Interviewer: This site mixes exposed hydrophobic side chains, charged arginines and a strand edge with backbone groups available for hydrogen bonding. How can a 65-residue minibinder satisfy them all? The target is the copper chaperone PCu(A)C from Alphaproteobacteria.

Target sequence: MRFPTSIVLVLTLTGAAAAHEVTAGDLVIGHPWSRATPATAKTGVGYLTVTNNGSEPDRLIGGSADVSAGFRLHTSKIVDGVARMRPLEGGLPIAPGETISLKPGATHVMLTGMKKPILEAEPFAGTLVFEKAGSVPVEFTVEGFGGRPAEASDSHLEKRQ

Starting binder: QDYESLLEFLNSAPSDEDLADVALIFAASVYGENGDFDPDDYEFDLEEARESMEEYAEERLREQQ

This is the structural model for those sequences.
């Protein structure tokens, strides 16, 4: 046995997920967030961005959240005042150099089988699963119904000190 | 509580995109009794959803009296 590894854990890293972005290999995952839900909610939503800085394609194929039993990718389309929600089968491809956005009224995460309500200002843990990059731990911040993470969604965090 | 926040949201003239996602959250609470709601094939009229959410929230607030 060589050495058990003085595991010098400089795991100072921890704060990264709470900051702005999570990096996983060639992927940069932008600020995952969700909306608060009423106490009896059976579904929740999630949003995020992913940029592929690599030279090979990847694909967002799923994930998980501690607050739910299910995690699905869905798309919505609004035509003539009618919203239609459908599962996004096969995942969401991310070409080299591409940024995909999961956002209100478009592609989003649907959390199903909620185990507890999502409460404003109480982040929850989850994962995103990519075909190449694998499973990536993330944290979803939570906003009210208006969906305005003022400090998170538009990078208006001037006073980041 | 949540119902006051819902009314505040609805009165803020939300975009159709935000309204649709919030309505999805509430559809499971309003219509999703053990199988009335299918998240894999669901559609709704946004004006009807807004009206339903307003009525739902107002009713719940009155019950808190």
């Amino acid at each position: 046995m060589r050495f058990p590894t003085s595991i010098v854990l400089v795991l100072t890293l921890t704060g990264a997920a709470a900051a702005h972005e999570v990096t996983a290999g060639d992927l940069v995952i932008g600020h995952p967030w969700s909306r608060a839900t009423p106490a009896t909610a059976k579904t929740g939503v999630g949003y995020l961005t992913v940029t592929n800085n690599g030279s090979e394609p990847d694909r967002l194929i799923g994930g998980s959240a501690d607050v739910s039993a299910g995690f699905r990718l869905h798309t919505s389309k609004i035509v003539d005042g009618v919203a239609r929600m459908r599962p996004l089968e096969g995942g969401l491809p991310i070409a080299p150099g591409e940024t995909i956005s999961l956002k209100p009224g478009a592609t989003h995460v649907m959390l199903t089988g909620m185990k507890k309500p999502i409460l404003e200002a109480e982040p929850f843990a989850g994962t995103l699963v990519f075909e190449k990059a694998g499973s990536v731990p993330v944290e979803f911040t939570v906003e009210g119904f208006g969906g305005r993470p003022a400090e998170a969604s538009d990078s208006h965090l001037e006073k980041r000190q | 509580q949540d119902y006051e926040s819902l009314l505040e949201f609805l009165n803020s003239a939300p975009s159709d995109e935000d309204l649709a996602d919030v309505a999805l959250i509430f559809a499971a609470s309003v219509y999703g009794e053990n199988g009335d709601f299918d998240p894999d094939d669901y559609e709704f009229d946004l004006e009807e959803a807004r009206e339903s959410m307003e009525e739902y929230a107002e009713e719940r607030l009155r019950e808190q009296q």

Designer: Its first helix lies against the target's Pro38 and Phe145, its second crosses the sheet near Arg35, and a short strand pairs with the target's Ala83 and Met85. Every structure and effect here comes from computer prediction, with nothing measured in a lab. Each design alters the template, meaning the best binder so far.

Interviewer: What does A20R+D40W+E43Y do to the binder?

Designer: The modelled interface deteriorates. Arg20 adds hydrogen bonds to the target's Ser76 and His108, and Tyr43 keeps the contacts with Val82 and Arg84. Trp40, however, gives up the aspartate's salt bridge to the target's Arg72 and hydrogen bond to His74. Since the substitutions come together, none can be singled out.

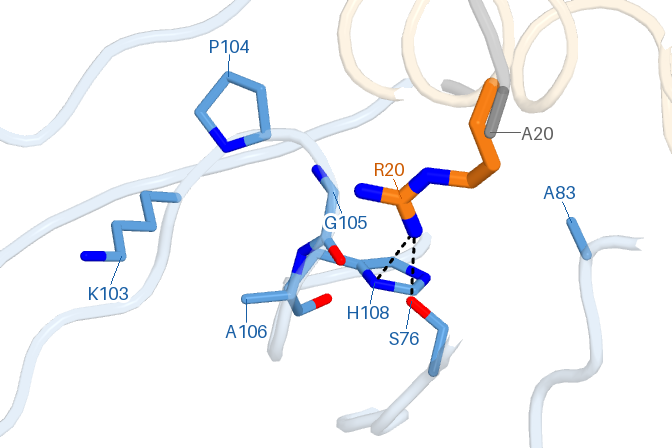
A20R is shown with the old side chain in gray, the new in orange, and target residues including Ser76 and His108 in blue. These views use one predicted model apiece and draw its polar contacts as dashes; some don't hold up in repeat predictions, and the text doesn't count them.

Interviewer: And D41E, in the binder's loop?

Designer: The modelled interaction is essentially unchanged. The longer glutamate rests against the target's Arg86, which the aspartate only grazes, but the extra reach brings no evident benefit.

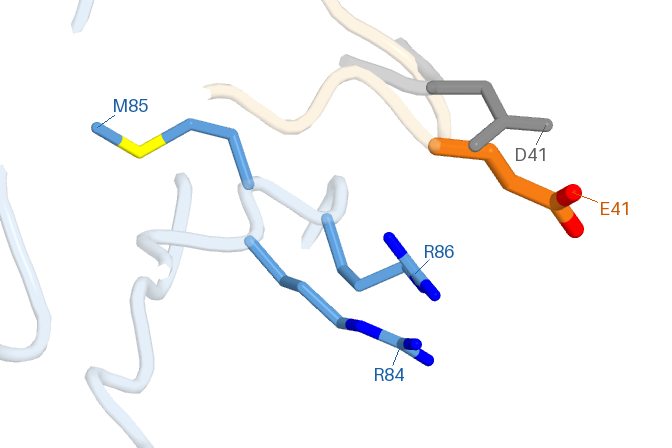
D41E appears beside the target's Arg84, Met85 and Arg86.

Interviewer: How does D21E+I25A+L46D fare?

Designer: It is predicted to bind more weakly. Glu21 keeps the hydrogen bond to the target's Tyr47 and adds a salt bridge to Arg35. But Ala25 cannot fill the isoleucine's place against the target's Arg35, Thr37 and Val45, and Asp46 loses the leucine's contact with Ala83. Lost hydrophobic packing plausibly outweighs the new charge pair.

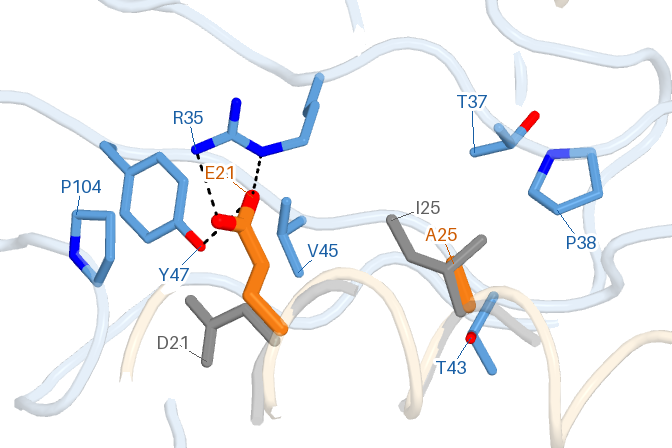
D21E+I25A is drawn with the target's Arg35, Thr37, Val45 and Tyr47.

Interviewer: What about S5M, in the first helix?

Designer: The modelled interface holds steady. Serine and methionine both touch the target's Phe145, so the larger, greasier side chain finds no new partner.

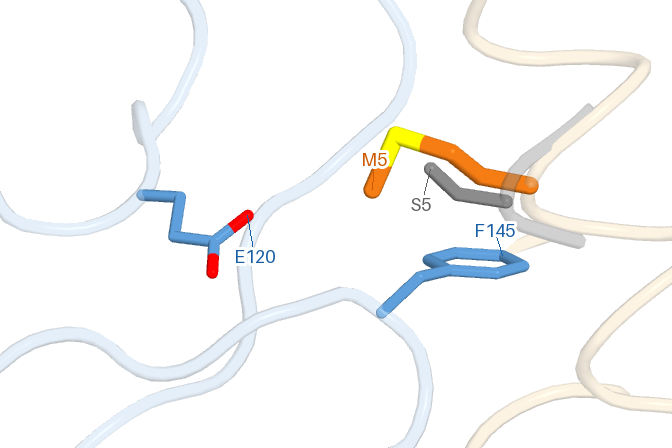
S5M is shown near the target's Glu120 and Phe145.

Interviewer: What happens with F9M+D40H?

Designer: Predicted binding stays about level. Met9 keeps contact with the target's Gly146 but leaves Phe145, while His40 loses the bonds to Arg72 and His74. That suggests those bonds are dispensable, and that their loss alone may not explain the result with Trp40.

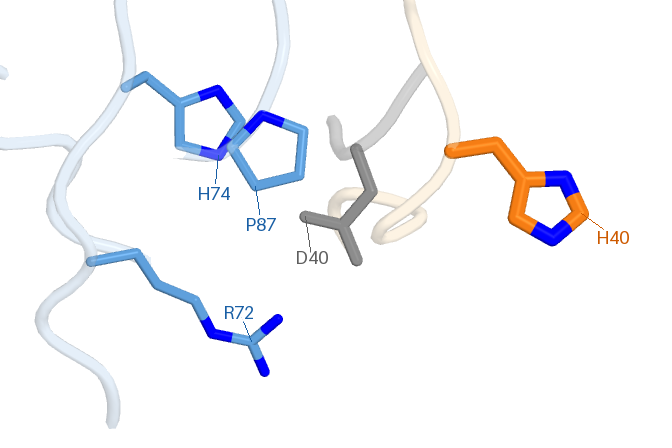
D40H is drawn with the target's Arg72, His74 and Pro87.

Interviewer: And F9I alone?

Designer: It makes little difference to the modelled interaction. Ile9 touches the target's Phe145 but not Gly146, and the binder's Phe26 slips away from Pro38 and Phe145. Position 9 apparently does not need an aromatic ring.

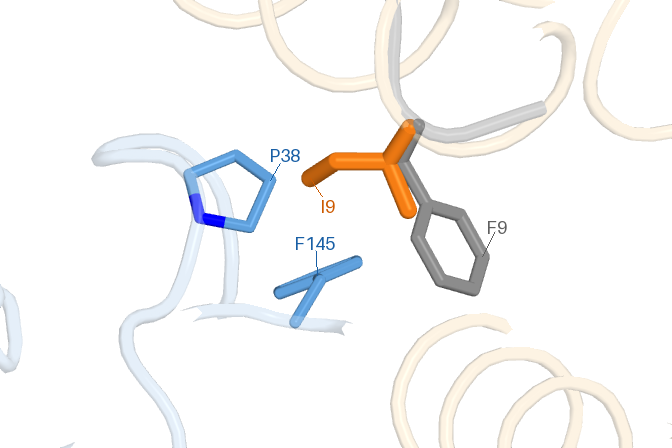
F9I is shown near the target's Pro38 and Phe145, with the old binder superimposed on the new pose.

Interviewer: Where does L6I+E17S lead?

Designer: To much the same predicted binding. Ile6 takes over the leucine's contact with the target's Phe145, and the shorter Ser17 keeps Pro104 while losing Gly105. The binder's Phe26 again loses its contacts at no apparent cost.

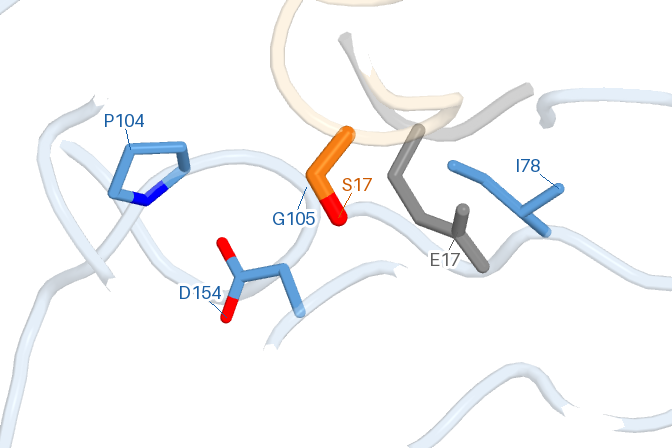
E17S appears with the target's Ile78, Pro104 and Gly105.

Interviewer: What is the effect of F9L+D16S+F44M?

Designer: The modelled interface neither improves nor deteriorates. Leu9 touches the target's Gly146, and Ser16 still meets Ile78. Met44 loses the ring's packing against the target's Ala83 and Met85 but retains the backbone hydrogen bond to Ala83. Strand pairing may matter more here than the side chain.

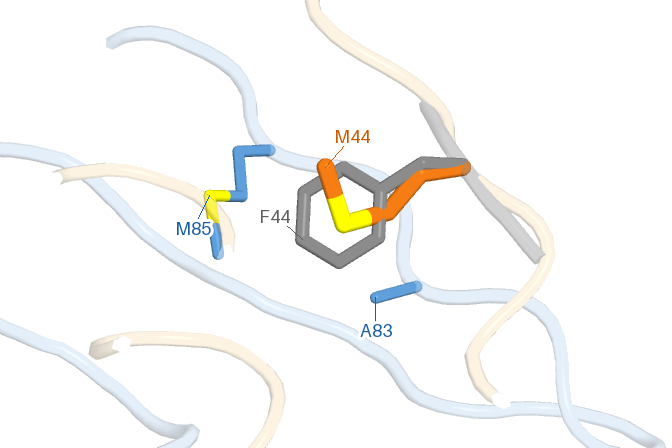
F44M is shown beside the target's Ala83 and Met85.

Interviewer: What about A28S, in the second helix?

Designer: The modelled interaction gets stronger, and this becomes the template. Alanine simply rests against the target's Lys42, whereas serine hydrogen bonds to the backbone of Lys42 and Thr43. The binder's neighbouring Ser29 also gains a hydrogen bond to Thr40. A small hydroxyl probably suits this spot because it satisfies backbone polar groups without crowding them.

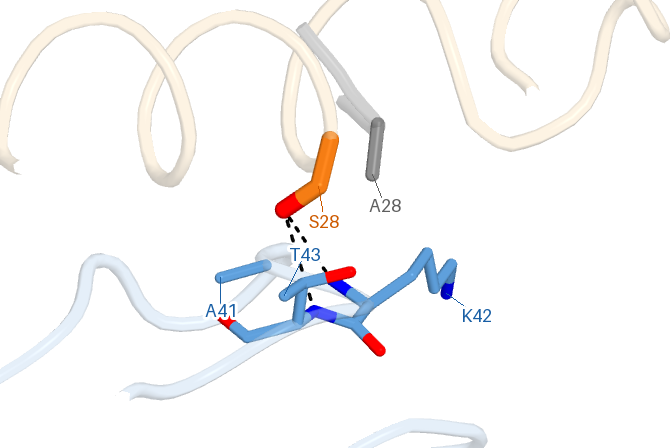
A28S is drawn with the target's Ala41, Lys42 and Thr43.

Interviewer: What does S29A+E33P do on that template?

Designer: Predicted binding hardly moves, so neither substitution is kept. Ala29 nestles against the target's Pro38, Thr40 and Ala41, and bonds to Thr40 through its backbone. Pro33 gives up the glutamate's salt bridge to the target's Lys42 and finds no lasting contact.

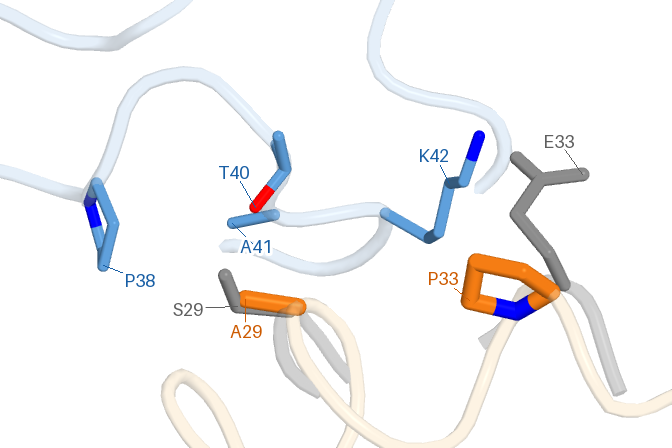
S29A+E33P is shown with the target's Pro38, Thr40, Ala41 and Lys42.

Interviewer: And D41N+Y42V?

Designer: This design is predicted to bind more tightly, and both substitutions join the template. In the Ser28 background, Asp41 forms a salt bridge with the target's Arg86, which Asn41 replaces with a hydrogen bond. Val42 keeps the backbone pairing with the target's Met85, now also leans against it, and adds a backbone hydrogen bond to Arg86. Valine's preference for strands may help, though its share cannot be separated from asparagine's.

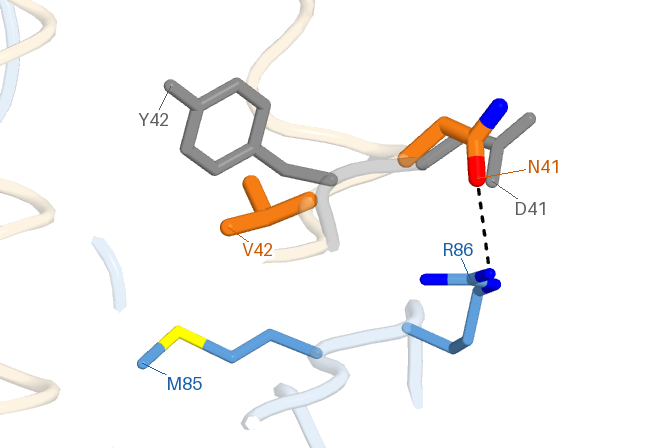
D41N+Y42V appears beside the target's Met85 and Arg86.

Interviewer: How does D2I fare, near the binder's N-terminus?

Designer: The modelled interface is about as good as before, and the template stays. Aspartate touches only the target's Pro38, while isoleucine also reaches Thr37 and Phe145. The broader hydrophobic contact is not enough by itself.

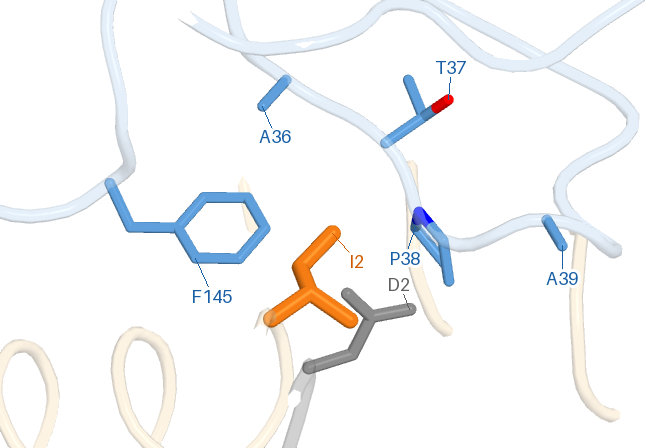
D2I is drawn with the target's Thr37, Pro38 and Phe145.

Interviewer: What comes of P14E+S28A+V42Y?

Designer: The modelled interaction gets weaker. Position 14 has no stable contact either way. Ala28 loses the hydrogen bonds to the target's Lys42 and Thr43 backbone, and Tyr42 loses the backbone bond to Arg86. This fits the earlier gains with Ser28 and Val42, without showing which reversal costs more.

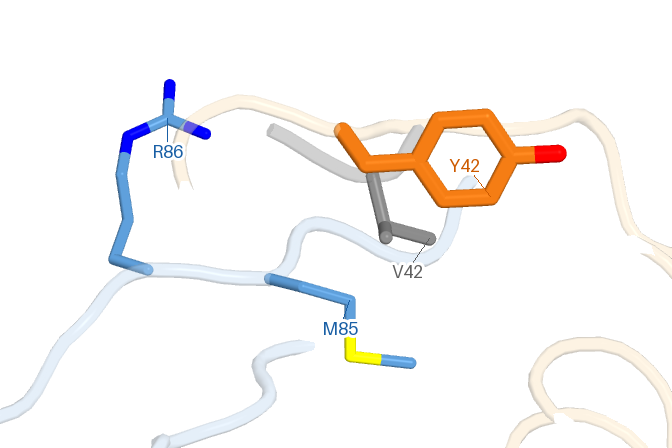
V42Y is shown beside the target's Met85 and Arg86.

Interviewer: What about combining D2I+S29A+E33P?

Designer: The modelled interface improves, and all three enter the template. Ile2 spreads over the target's Ala36, Thr37, Pro38 and Phe145, while Ala29 fits against Pro38, Thr40 and Ala41. Pro33 now rests on the target's Lys42, which Glu33 only brushes in the preceding template. D2I alone is neutral, as is S29A+E33P on an earlier template. They may cooperate around the target's Pro38 loop, or the pair may benefit from the intervening D41N+Y42V.

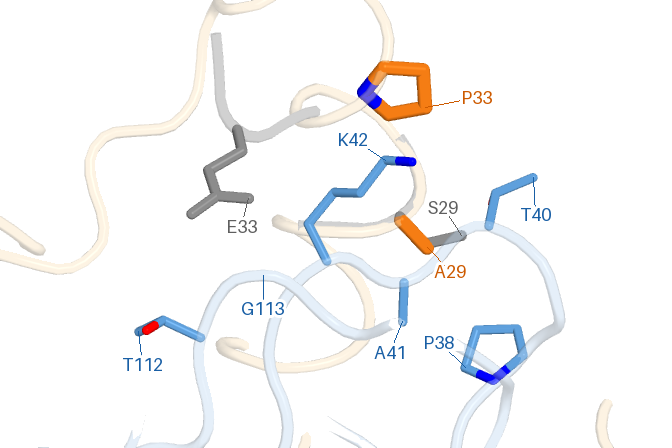
S29A+E33P is drawn with the target's Pro38, Thr40, Ala41 and Lys42.

Interviewer: And D18E+N34K+E63R?

Designer: Weaker binding is predicted. Asp18 forms a salt bridge with the target's Arg35, but Glu18 scarcely meets it despite carrying the same charge. Positions 34 and 63 make no stable target contact before or after. The lost bridge is the likeliest explanation, although the added positive charge could act indirectly.

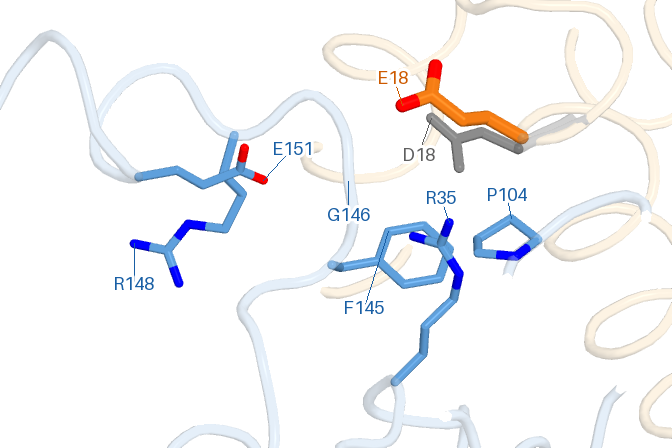
D18E appears with target residues including Arg35, Phe145 and Arg148.

Interviewer: What does E8R do?

Designer: The modelled interaction stays much the same. Neither side chain makes lasting contact with the target, which probably explains why reversing the charge is tolerated.

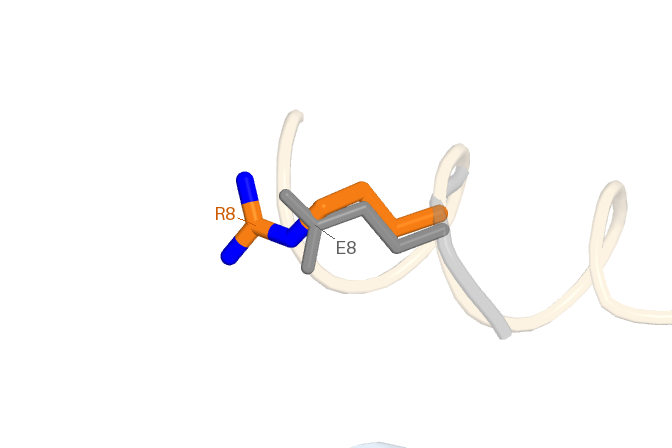
E8R is shown with no target residue near enough to draw.

Interviewer: Which design is best overall?

Designer: The one carrying D2I+A28S+S29A+E33P+D41N+Y42V. It is predicted to bind far more tightly than the starting binder, and its interface is modelled with confidence.

Final binder: QIYESLLEFLNSAPSDEDLADVALIFASAVYGPNGDFDPDNVEFDLEEARESMEEYAEERLREQQ

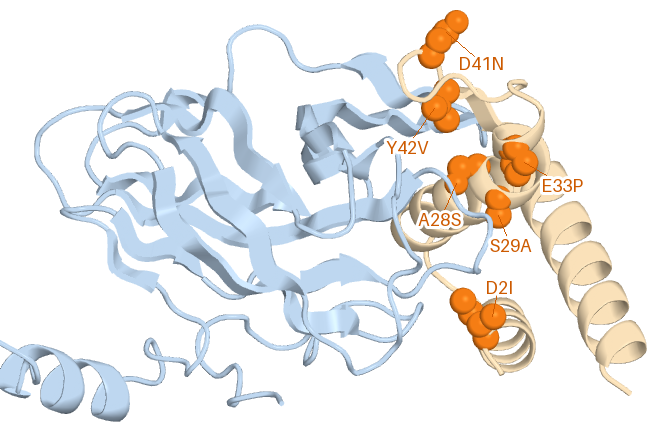
The final complex shows the target in pale blue, the binder in pale orange, and side chains that differ from the start as orange spheres.

Interviewer: So what does this target want from a binder?

Designer: The predictions favor a close fit to its loop from Ala36 to Lys42. That means a small hydroxyl at binder position 28, the clearest single gain, with Ile2, Ala29 and Pro33 as a set. They also favor backbone pairing from binder positions 42, 44 and 46 to the target's Met85, Ala83 and Gly81, with Asn41 and Val42 together engaging Arg86.

Across the sheet, the favored design keeps Asp18 paired with the target's Arg35, Asp21 bonded to Tyr47, and hydrophobic bulk at Leu24, Ile25 and Leu46. The first helix covers the target's Phe145 and tolerates several side chains at positions 5, 6 and 9.

The predictions discourage removing the Ser28 hydroxyl while restoring Tyr42, stripping hydrophobic bulk from positions 25 and 46, lengthening Asp18, or introducing bulky residues at 20, 40 and 43 together. Each warning comes from combined substitutions, so individual blame remains uncertain.